The target is a KOW domain-containing protein from Calditrichota.

Target sequence: MNWFALYTRPRHEKKVYDQLVQKKVETFLPLIERVHQWKDRKKRVSTPLFTSYVFIKIELKDRYYSLQTHGVVRLVSFGGKPATIPDWQIEQLKQVIEHPETVKLEHYLREGDWVQVIDGPFRNIKGRLKELRGETRVVINIDGIYQSASFVIDKSLVEKTDAVENNSR

Starting minibinder sequence: DEDDEDEEEAEKLFELFERLVKYAKKNGMNFEEAMQIFRQKLKQLGLEEEVPDYFGMFYNLYEIYFQ

Co-folded model of the target and the binder:
Amino acid sequence: MNWFALYTRPRHEKKVYDQLVQKKVETFLPLIERVHQWKDRKKRVSTPLFTSYVFIKIELKDRYYSLQTHGVVRLVSFGGKPATIPDWQIEQLKQVIEHPETVKLEHYLREGDWVQVIDGPFRNIKGRLKELRGETRVVINIDGIYQSASFVIDKSLVEKTDAVENNSR
Amino acid sequence: DEDDEDEEEAEKLFELFERLVKYAKKNGMNFEEAMQIFRQKLKQLGLEEEVPDYFGMFYNLYEIYFQ
């Protein structure tokens, strides 16, 4: 079994997630809760971190069962070949979204020093260190969707490390 | 309901960009040319700072129509 991404119709991520869970497909939808100021009140909104993506862990031969789900557009592929996502990237993403306050969507990053977080809620996360928008951030790539998430980090909490390869799961 | 209106508007934008990618295919554009007209349309709509969010839409539409 491998992790893959489904691309969905706009704003169908939660509907797709709910249906797949009911169908007993192992499914992950990274949501970020944000407080929205609406005129004279606050509204808590939980939105997908990666717009129109839902992650599933399946045997590739069984993909049709997931693809029949209402709101699914396609299984993400590169040049007709389904794109796998390393398990460790999904595990890191699960940890990151538990502490969402500074989490942001980023472009896929190929440059920057590889670092590992040595303390705090992001301990053991490996990613690339980058200065973005005046902040020091760790960027974690998600290979199967060619996008990334980032979070703010104090430089004293990271150390340079070796690169992590796609086949390390 | 405001969530319903947001969904309807998001569907209209998706359909607009779907038509744009189909147009790029019909006119023999390559990946970079198609991406440029996609980015230009985002700029026209005032969405250019949302490019990380919209890259996934472009890529998936490109893969559907530019086989």
């Amino acid at each position: 079994m491998n992790w893959f991404a489904l691309y969905t119709r706009p704003r169908h991520e939660k509907k797709v997630y709910d249906q797949l869970v009911q169908k007993k497909v192992e499914t992950f939808l990274p949501l970020i809760e944000r407080v929205h100021q609406w005129k004279d009140r606050k509204k808590r909104v939980s939105t997908p971190l990666f717009t129109s993506y839902v992650f599933i862990k399946i045997e590739l031969k069984d993909r049709y069962y997931s693809l029949q789900t209402h709101g699914v557009v396609r299984l993400v592929s590169f040049g007709g070949k389904p794109a796998t996502i390393p398990d460790w990237q999904i595990e890191q993403l699960k940890q990151v979204i538990e502490h969402p306050e500074t989490v942001k969507l980023e472009h896929y990053l190929r440059e920057g020093d590889w670092v590992q977080v040595i303390d705090g809620p992001f301990r053991n996360i490996k990613g690339r260190l980058k200065e973005l928008r005046g902040e020091t951030r760790v960027v974690i790539n998600i290979d199967g969707i060619y996008q990334s998430a980032s979070f703010v980090i104090d430089k004293s909490l990271v150390e340079k490390t070796d690169a992590v390869e796609n086949n390390s799961r | 309901d405001e969530d319903d209106e947001d969904e309807e508007e998001a569907e209209k934008l998706f359909e607009l960009f779907e038509r744009l990618v189909k147009y790029a295919k019909k006119n023999g554009m390559n990946f970079e040319e198609a991406m440029q007209i996609f980015r230009q349309k985002l700029k026209q709509l005032g969405l250019e700072e949302e490019v990380p969010d919209y890259f996934g839409m472009f890529y998936n539409l490109y893969e559907i129509y530019f086989q």

All structures and binding changes described here are computed predictions, not laboratory measurements.

## Round 1: positions 6, 10 and 14

Changing the binder by D6E, A10F and F14L is predicted to weaken binding greatly. In the starting design, D6 and A10 of helix 1 rest against target R11, and F14 against target R9 and P10. The variant has no reliable placement on the target. A phenylalanine may crowd the space that alanine fits, but the three effects cannot be separated.

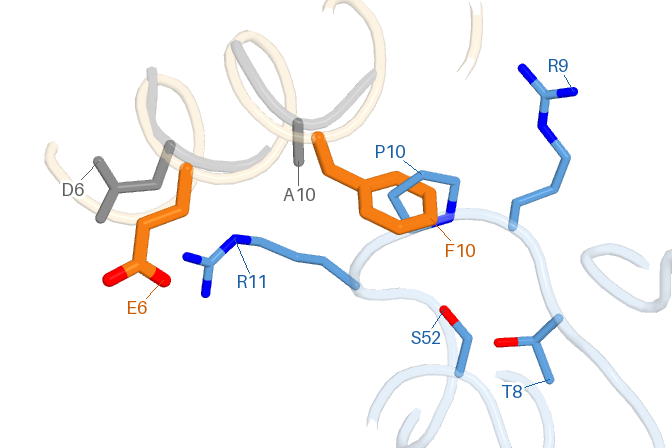
A10F and D6E overlaid on the earlier pose near target R9, P10 and R11, with old side chains gray, new ones orange and target residues blue. Only one of the repeated predictions is pictured each time, with dashes for its possible hydrogen bonds; some don't hold up in repeat predictions, and the text doesn't count them.

## Round 2: positions 7 and 60

With E7S and N60I, predicted affinity is far lower, and no convincing complex forms. Binder E7 had made a salt bridge with target K15, while N60 in helix 3 had hydrogen-bonded to target Y53 and R74. Serine lacks the charge and isoleucine the polar group, so either loss could contribute.

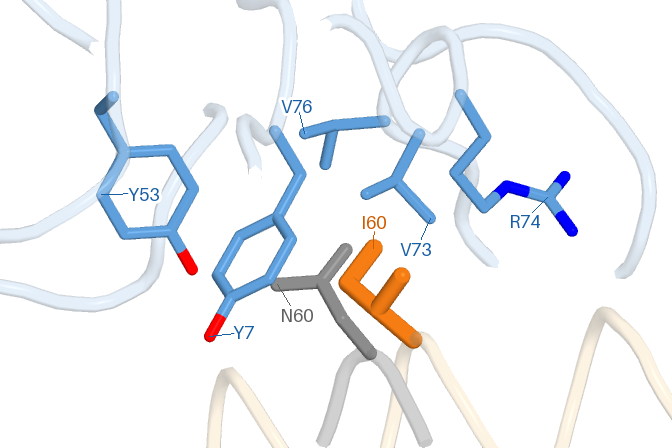
N60I beside target Y7, Y53 and R74.

## Round 3: positions 14, 55 and 60

The combination F14K, F55D and N60F ranks much lower, with an uncertain binding position. It removes the rings lying against target P10 and Y146 and brings a positive charge near target R9. As in round 2, the amide of binder N60 is also lost, again alongside other changes.

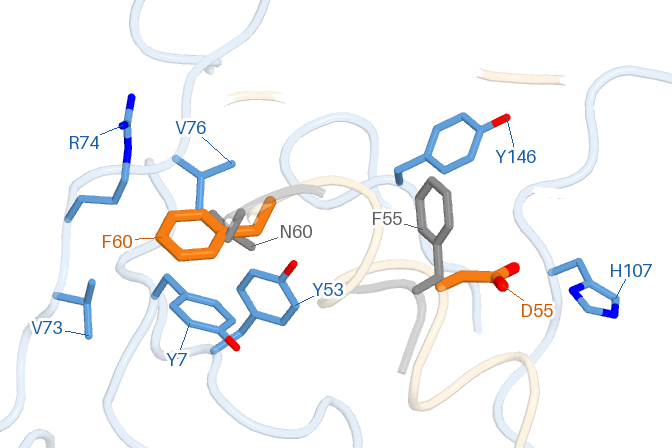
N60F and F55D with target Y53, R74 and Y146.

## Round 4: positions 2, 52 and 64

E2W, P52K and I64R are expected to reduce affinity sharply. The binder shifts, and position 2 moves from target W38 to V45 and T47. Binder K52 loses the proline's packing on target L105 and H107, while R64 trades target R74 for V73, including a backbone hydrogen bond. The new contacts apparently do not make up for the old arrangement.

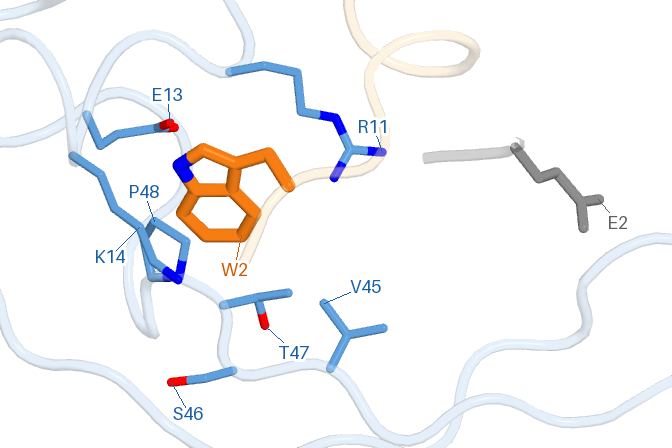
E2W near target V45 and T47, with the old binder overlaid on the new pose.

## Round 5: positions 11 and 52

A variant carrying E11R and P52F has much lower predicted affinity and cannot be docked with confidence. Binder E11 had paired with target R9, so arginine replaces an attraction with a possible repulsion. Phenylalanine may also be too large for the proline's place against target L105 and H107.

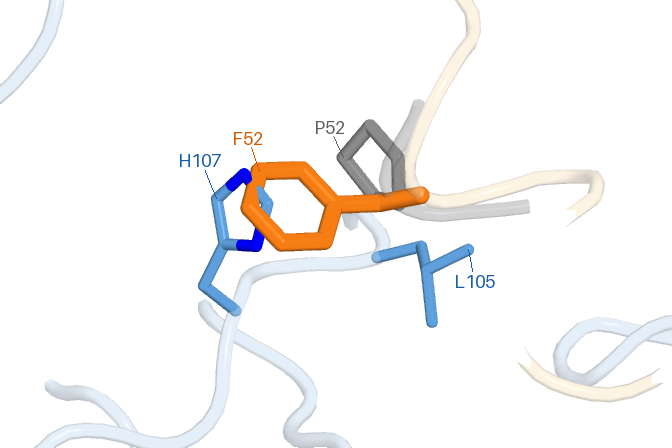
P52F overlaid on the earlier pose beside target L105 and H107.

## Round 6: positions 7, 14 and 15

Together, E7D, F14I and E15A are predicted to weaken binding severely, leaving the pose unresolved. Aspartate has less reach toward target K15, isoleucine offers no flat ring to target R9 and P10, and alanine removes an acid at the fringe of that same R9. Any of these could matter.

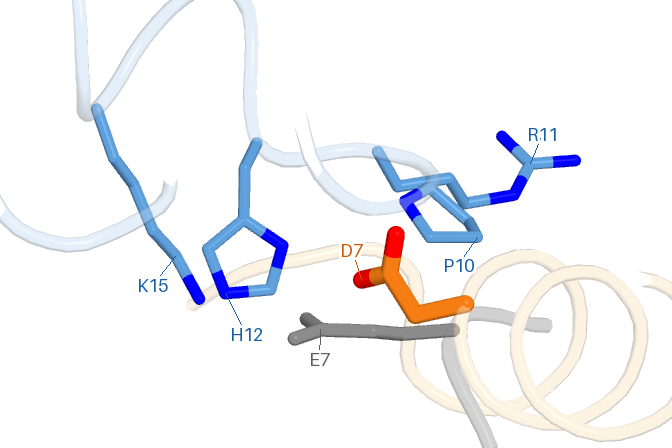
E7D overlaid on the earlier pose near target R11, H12 and K15.

## Round 7: positions 3, 55 and 56

D3E, F55Y and G56A are predicted to strengthen binding, and the variant becomes the working design. Binder G56 had only grazed the target, whereas the methyl group of A56 packs against target Y53. Alanine also generally stabilizes a helix relative to glycine.

Neither E3 nor Y55 of the binder holds a steady contact, so the packing on target Y146 is gone, as is the hydrogen bond from binder Y59 to the target S77 backbone. G56A is thus the most plausible source of the gain, although it is not tested alone.

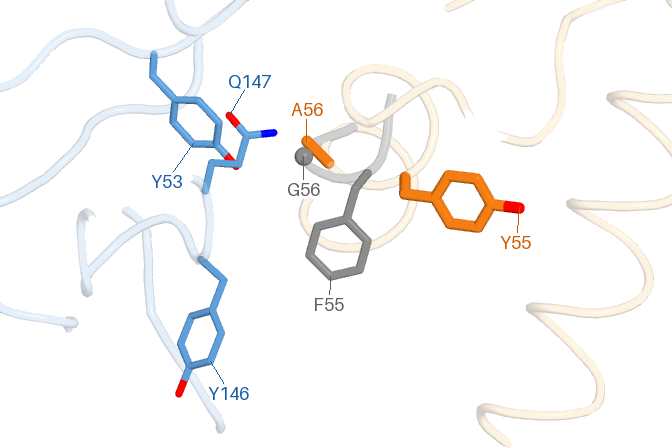
G56A and F55Y with target Y53, Y146 and Q147.

## Round 8: positions 10, 52 and 56

Introducing A10I, P52Q and A56H lowers predicted affinity substantially. Binder I10 keeps the contact with target P10, but Q52 holds only H107 and loses L105. Binder H56 adds a hydrogen bond to target Y53 and reaches Q147, while binder D53 comes away from target T51. The larger side chains may disturb the seating of helix 3.

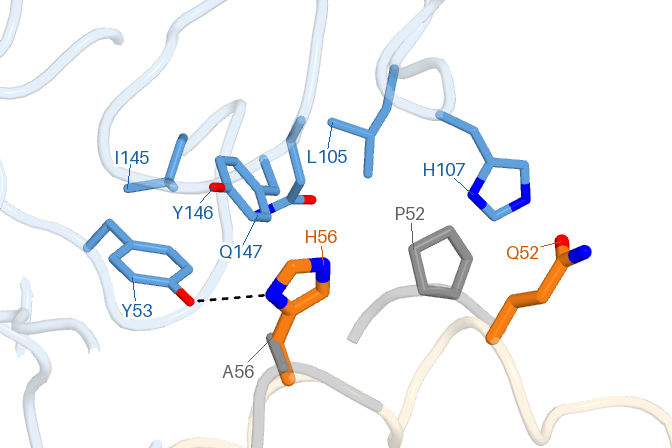
A56H and P52Q among target Y53, L105, H107 and Q147.

## Round 9: positions 4, 10 and 12

The design with D4E, A10Y and K12R ranks far below the working design. Binder positions 4 and 12 have no stable target contact before or after, and Y10 rests on target P10 as alanine did. The contacts do not explain the drop, though all three enlargements of position 10 so far occur in poor variants.

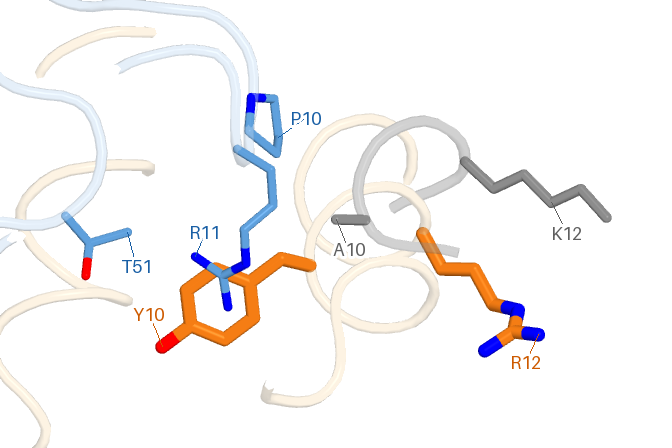
A10Y and K12R with target P10, R11 and T51.

## Round 10: positions 56 and 63

A56N with E63Q is expected to reduce affinity. Binder N56 gains hydrogen bonds to target Y53 and Q147, but binder P52 loses its packing on target L105 and H107. Binder Q63 stays against target R74 without the glutamate's hydrogen bond to the G79 backbone. The added polar contacts appear not to repay these losses.

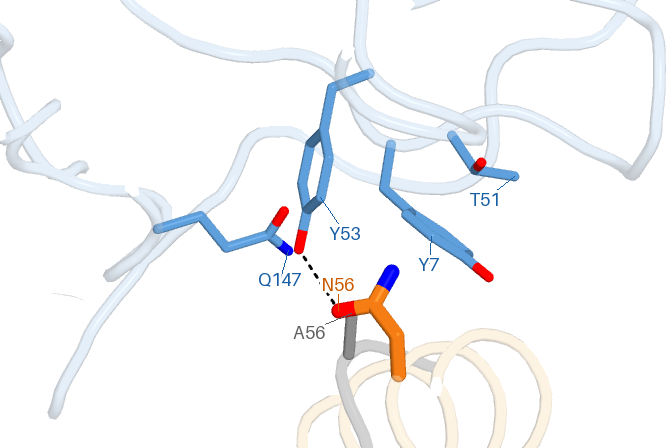
A56N beside target Y53 and Q147.

## Round 11: positions 11 and 56

Predicted affinity falls steeply with E11K and A56I. Binder K11 gives up the salt bridge to target R9. Binder I56 touches both Y53 and Q147 on the target, but binder P52 loses target L105. That contact has now disappeared with each residue larger than alanine at position 56, which suggests limited room.

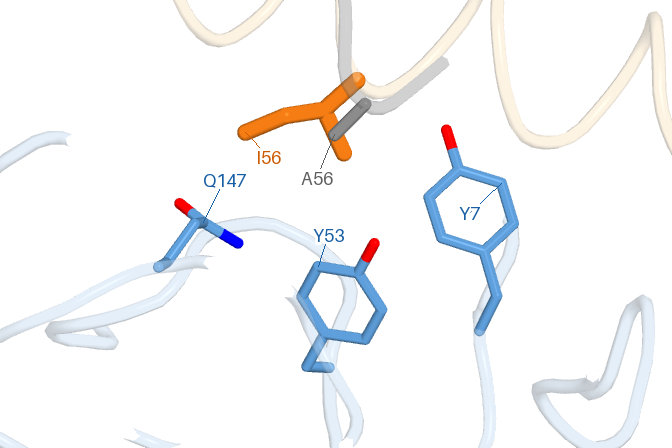
A56I next to target Y7, Y53 and Q147.

## Round 12: positions 14, 15 and 63

F14Y, E15M and E63K give a variant that ranks much lower and has no dependable pose. Tyrosine preserves the ring facing target R9 and P10, but methionine removes an acid near R9, and lysine puts a positive charge beside target R74. Poorer charge matching is a reasonable explanation.

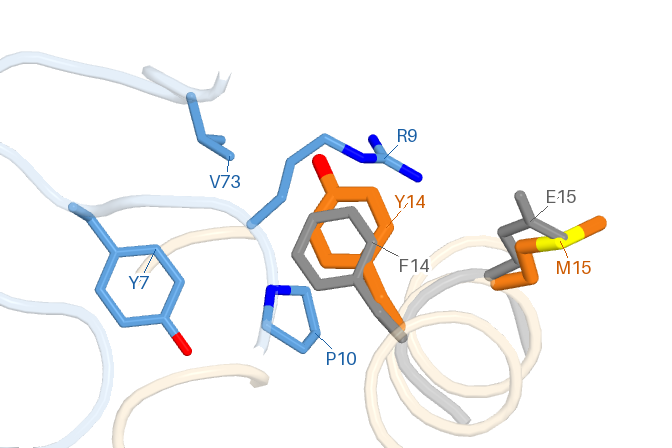
F14Y and E15M overlaid on the earlier pose near target R9 and P10.

## Round 13: positions 7, 11 and 64

The changes E7K, E11N and I64A are predicted to weaken binding. Binder K7 still lies on target R11, but the salt bridges to target K15 and R9 are both lost. Binder A64 scarcely reaches target R74, on which isoleucine had packed. Binder Y59 regains its hydrogen bond to the target S77 backbone, apparently too little to compensate.

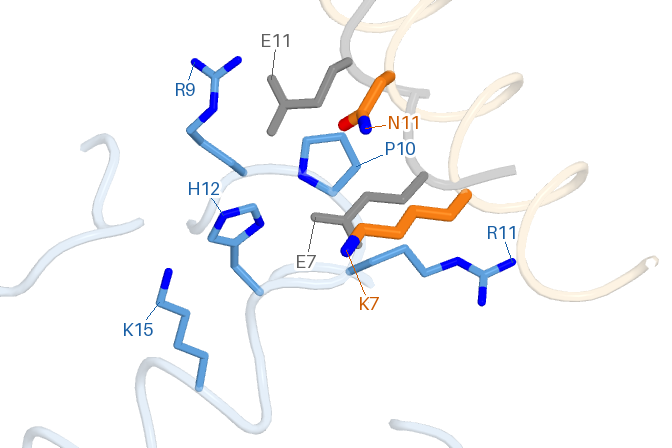
E7K and E11N with target R9, R11 and K15.

## Round 14: positions 7 and 63

E7R and E63Q leave predicted affinity about the same, and the working design is retained. Binder R7 packs on target R11 but brings a like charge close to K15, and Q63 again lacks the hydrogen bond to target G79. A new contact between binder A10 and target R11 may offset this. Neither glutamate seems indispensable, which points toward A56N as the cause in round 10.

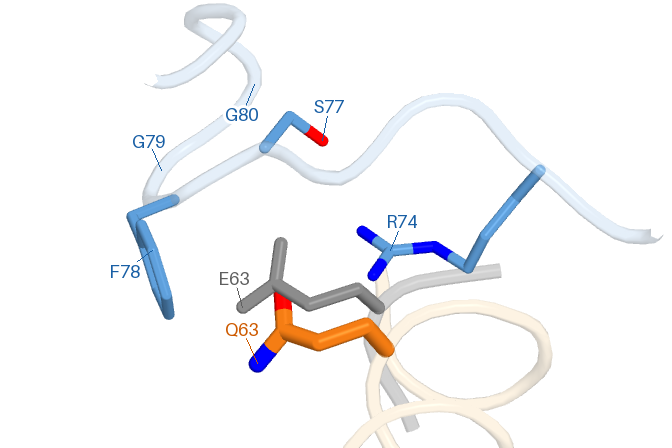
E63Q near target R74 and G79.

## Round 15: positions 50, 52 and 63

With E50P, P52E and E63L, the design ranks far lower. Binder position 50, in a loop, loses its light touch on target H107. Binder E52 hydrogen-bonds to that histidine but leaves L105, and L63 keeps only the packing on target R74. Binder A56 also separates from target Y53, suggesting that helix 3 sits less snugly.

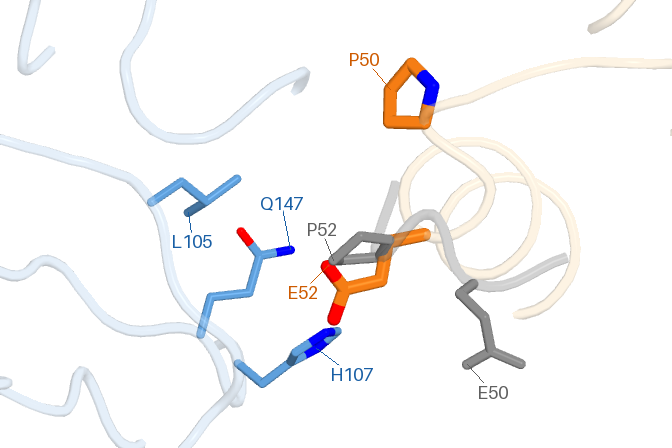
P52E and E50P beside target L105, H107 and Q147.

## Round 16: positions 6 and 14

D6E and F14Y are expected to enhance affinity, and both enter the working design. Binder D6 had only brushed target R11, whereas the longer E6 packs against it and forms a salt bridge. Binder Y14 keeps the ring on target R9 and P10, and binder E63 gains a salt bridge with target R74.

The added charge pairs may explain the gain, but neither change is isolated. Their success here suggests that accompanying changes drove the losses in rounds 1 and 12.

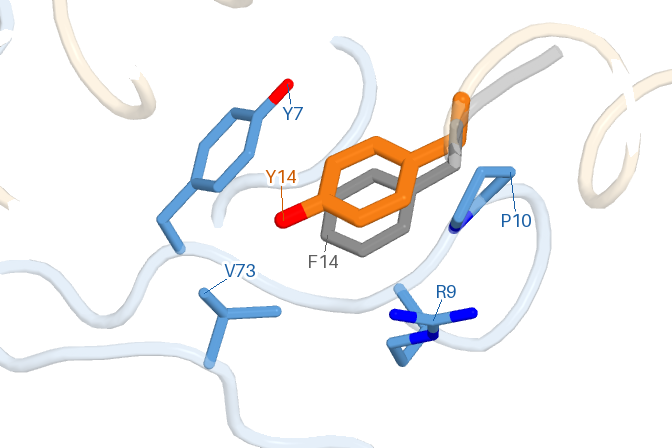
F14Y against target R9 and P10.

## Round 17: positions 51 and 52

After V51T and P52L, predicted affinity is essentially unchanged, so neither is carried forward. Binder T51 drops a marginal contact with target H107. Binder L52 covers target L105, E106 and H107 as proline does, although backbone hydrogen bonds from binder positions 50 and 52 to target H107 and Q147 are lost. A moderately sized nonpolar residue appears sufficient here.

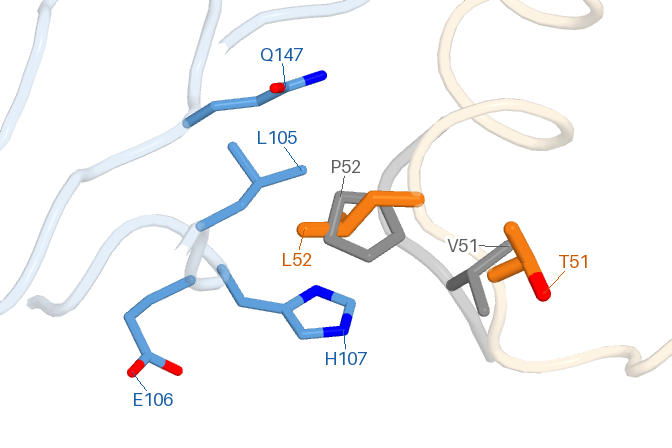
P52L and V51T with target L105, E106, H107 and Q147.

## Round 18: positions 14 and 56

Y14W combined with A56E is predicted to weaken binding considerably. Binder W14 keeps target P10 but exchanges R9 for Y7 and V73. Binder E56 hydrogen-bonds to target Y53 and Q147, while binder P52 loses its packing on target L105 and H107. This echoes round 10 and again suggests crowding at position 56.

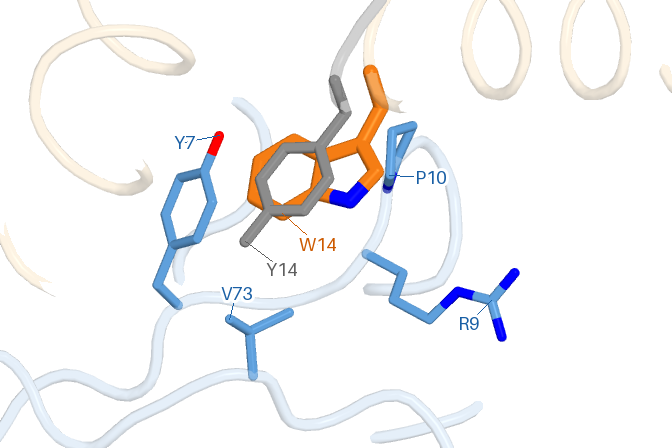
Y14W among target Y7, R9, P10 and V73.

## Round 19: positions 7 and 63

The pair E7L and E63D ranks lower than the working design. Binder L7 keeps target R11 but loses H12 and the K15 salt bridge. The shorter D63 still pairs with target R74 but misses the G79 backbone. Binder E15 and Y59 also lose target R9 and F78, respectively. Given round 14, these wider losses may matter more than the two glutamates themselves.

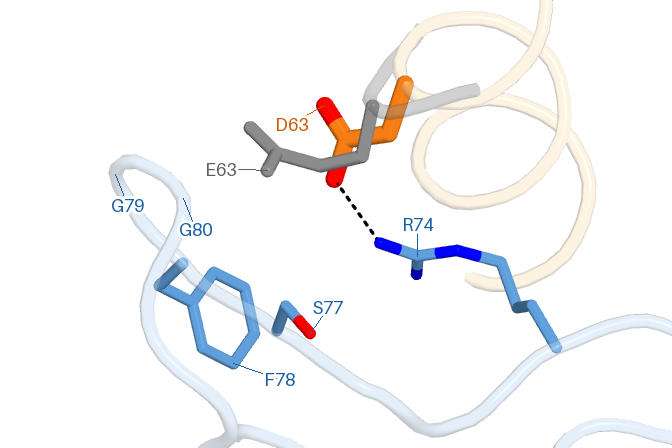
E63D near target R74, F78 and G79.

## The resulting design

The best design is that of round 16, carrying D3E, D6E, F14Y, F55Y and G56A. It has a confidently modelled interface and far higher predicted affinity than the starting design.

Final sequence: DEEDEEEEEAEKLYELFERLVKYAKKNGMNFEEAMQIFRQKLKQLGLEEEVPDYYAMFYNLYEIYFQ

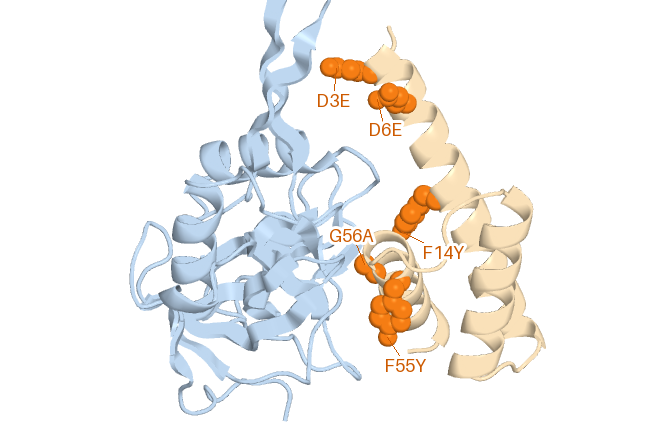
The final complex, with the target pale blue, the binder pale orange and side chains that differ from the start as orange spheres.

## What the predictions favor

On helix 1, the predictions favor acids facing the target's basic patch: binder E6 with target R11, E11 and E15 with R9, and, less strictly, E7 with K15. Beside target P10, they favor alanine at binder position 10 and tyrosine or phenylalanine at 14.

On helix 3, they favor proline or leucine at position 52 against target L105 and H107, and alanine at 56 against target Y53. Binder N60 supplies hydrogen bonds to target Y53 and R74, and Y59 rests on target F78. Around target R74, the binder carries nonpolar I64 and E63, where glutamine is also tolerated.

Although always tested in combination, the changes to avoid are larger residues at binder positions 10 and 56, positive charge at 11 or 63, polar or aromatic residues at 52, and hydrophobic replacements for N60. Extra hydrogen bonds are not expected to help when they come at the cost of neighboring packing.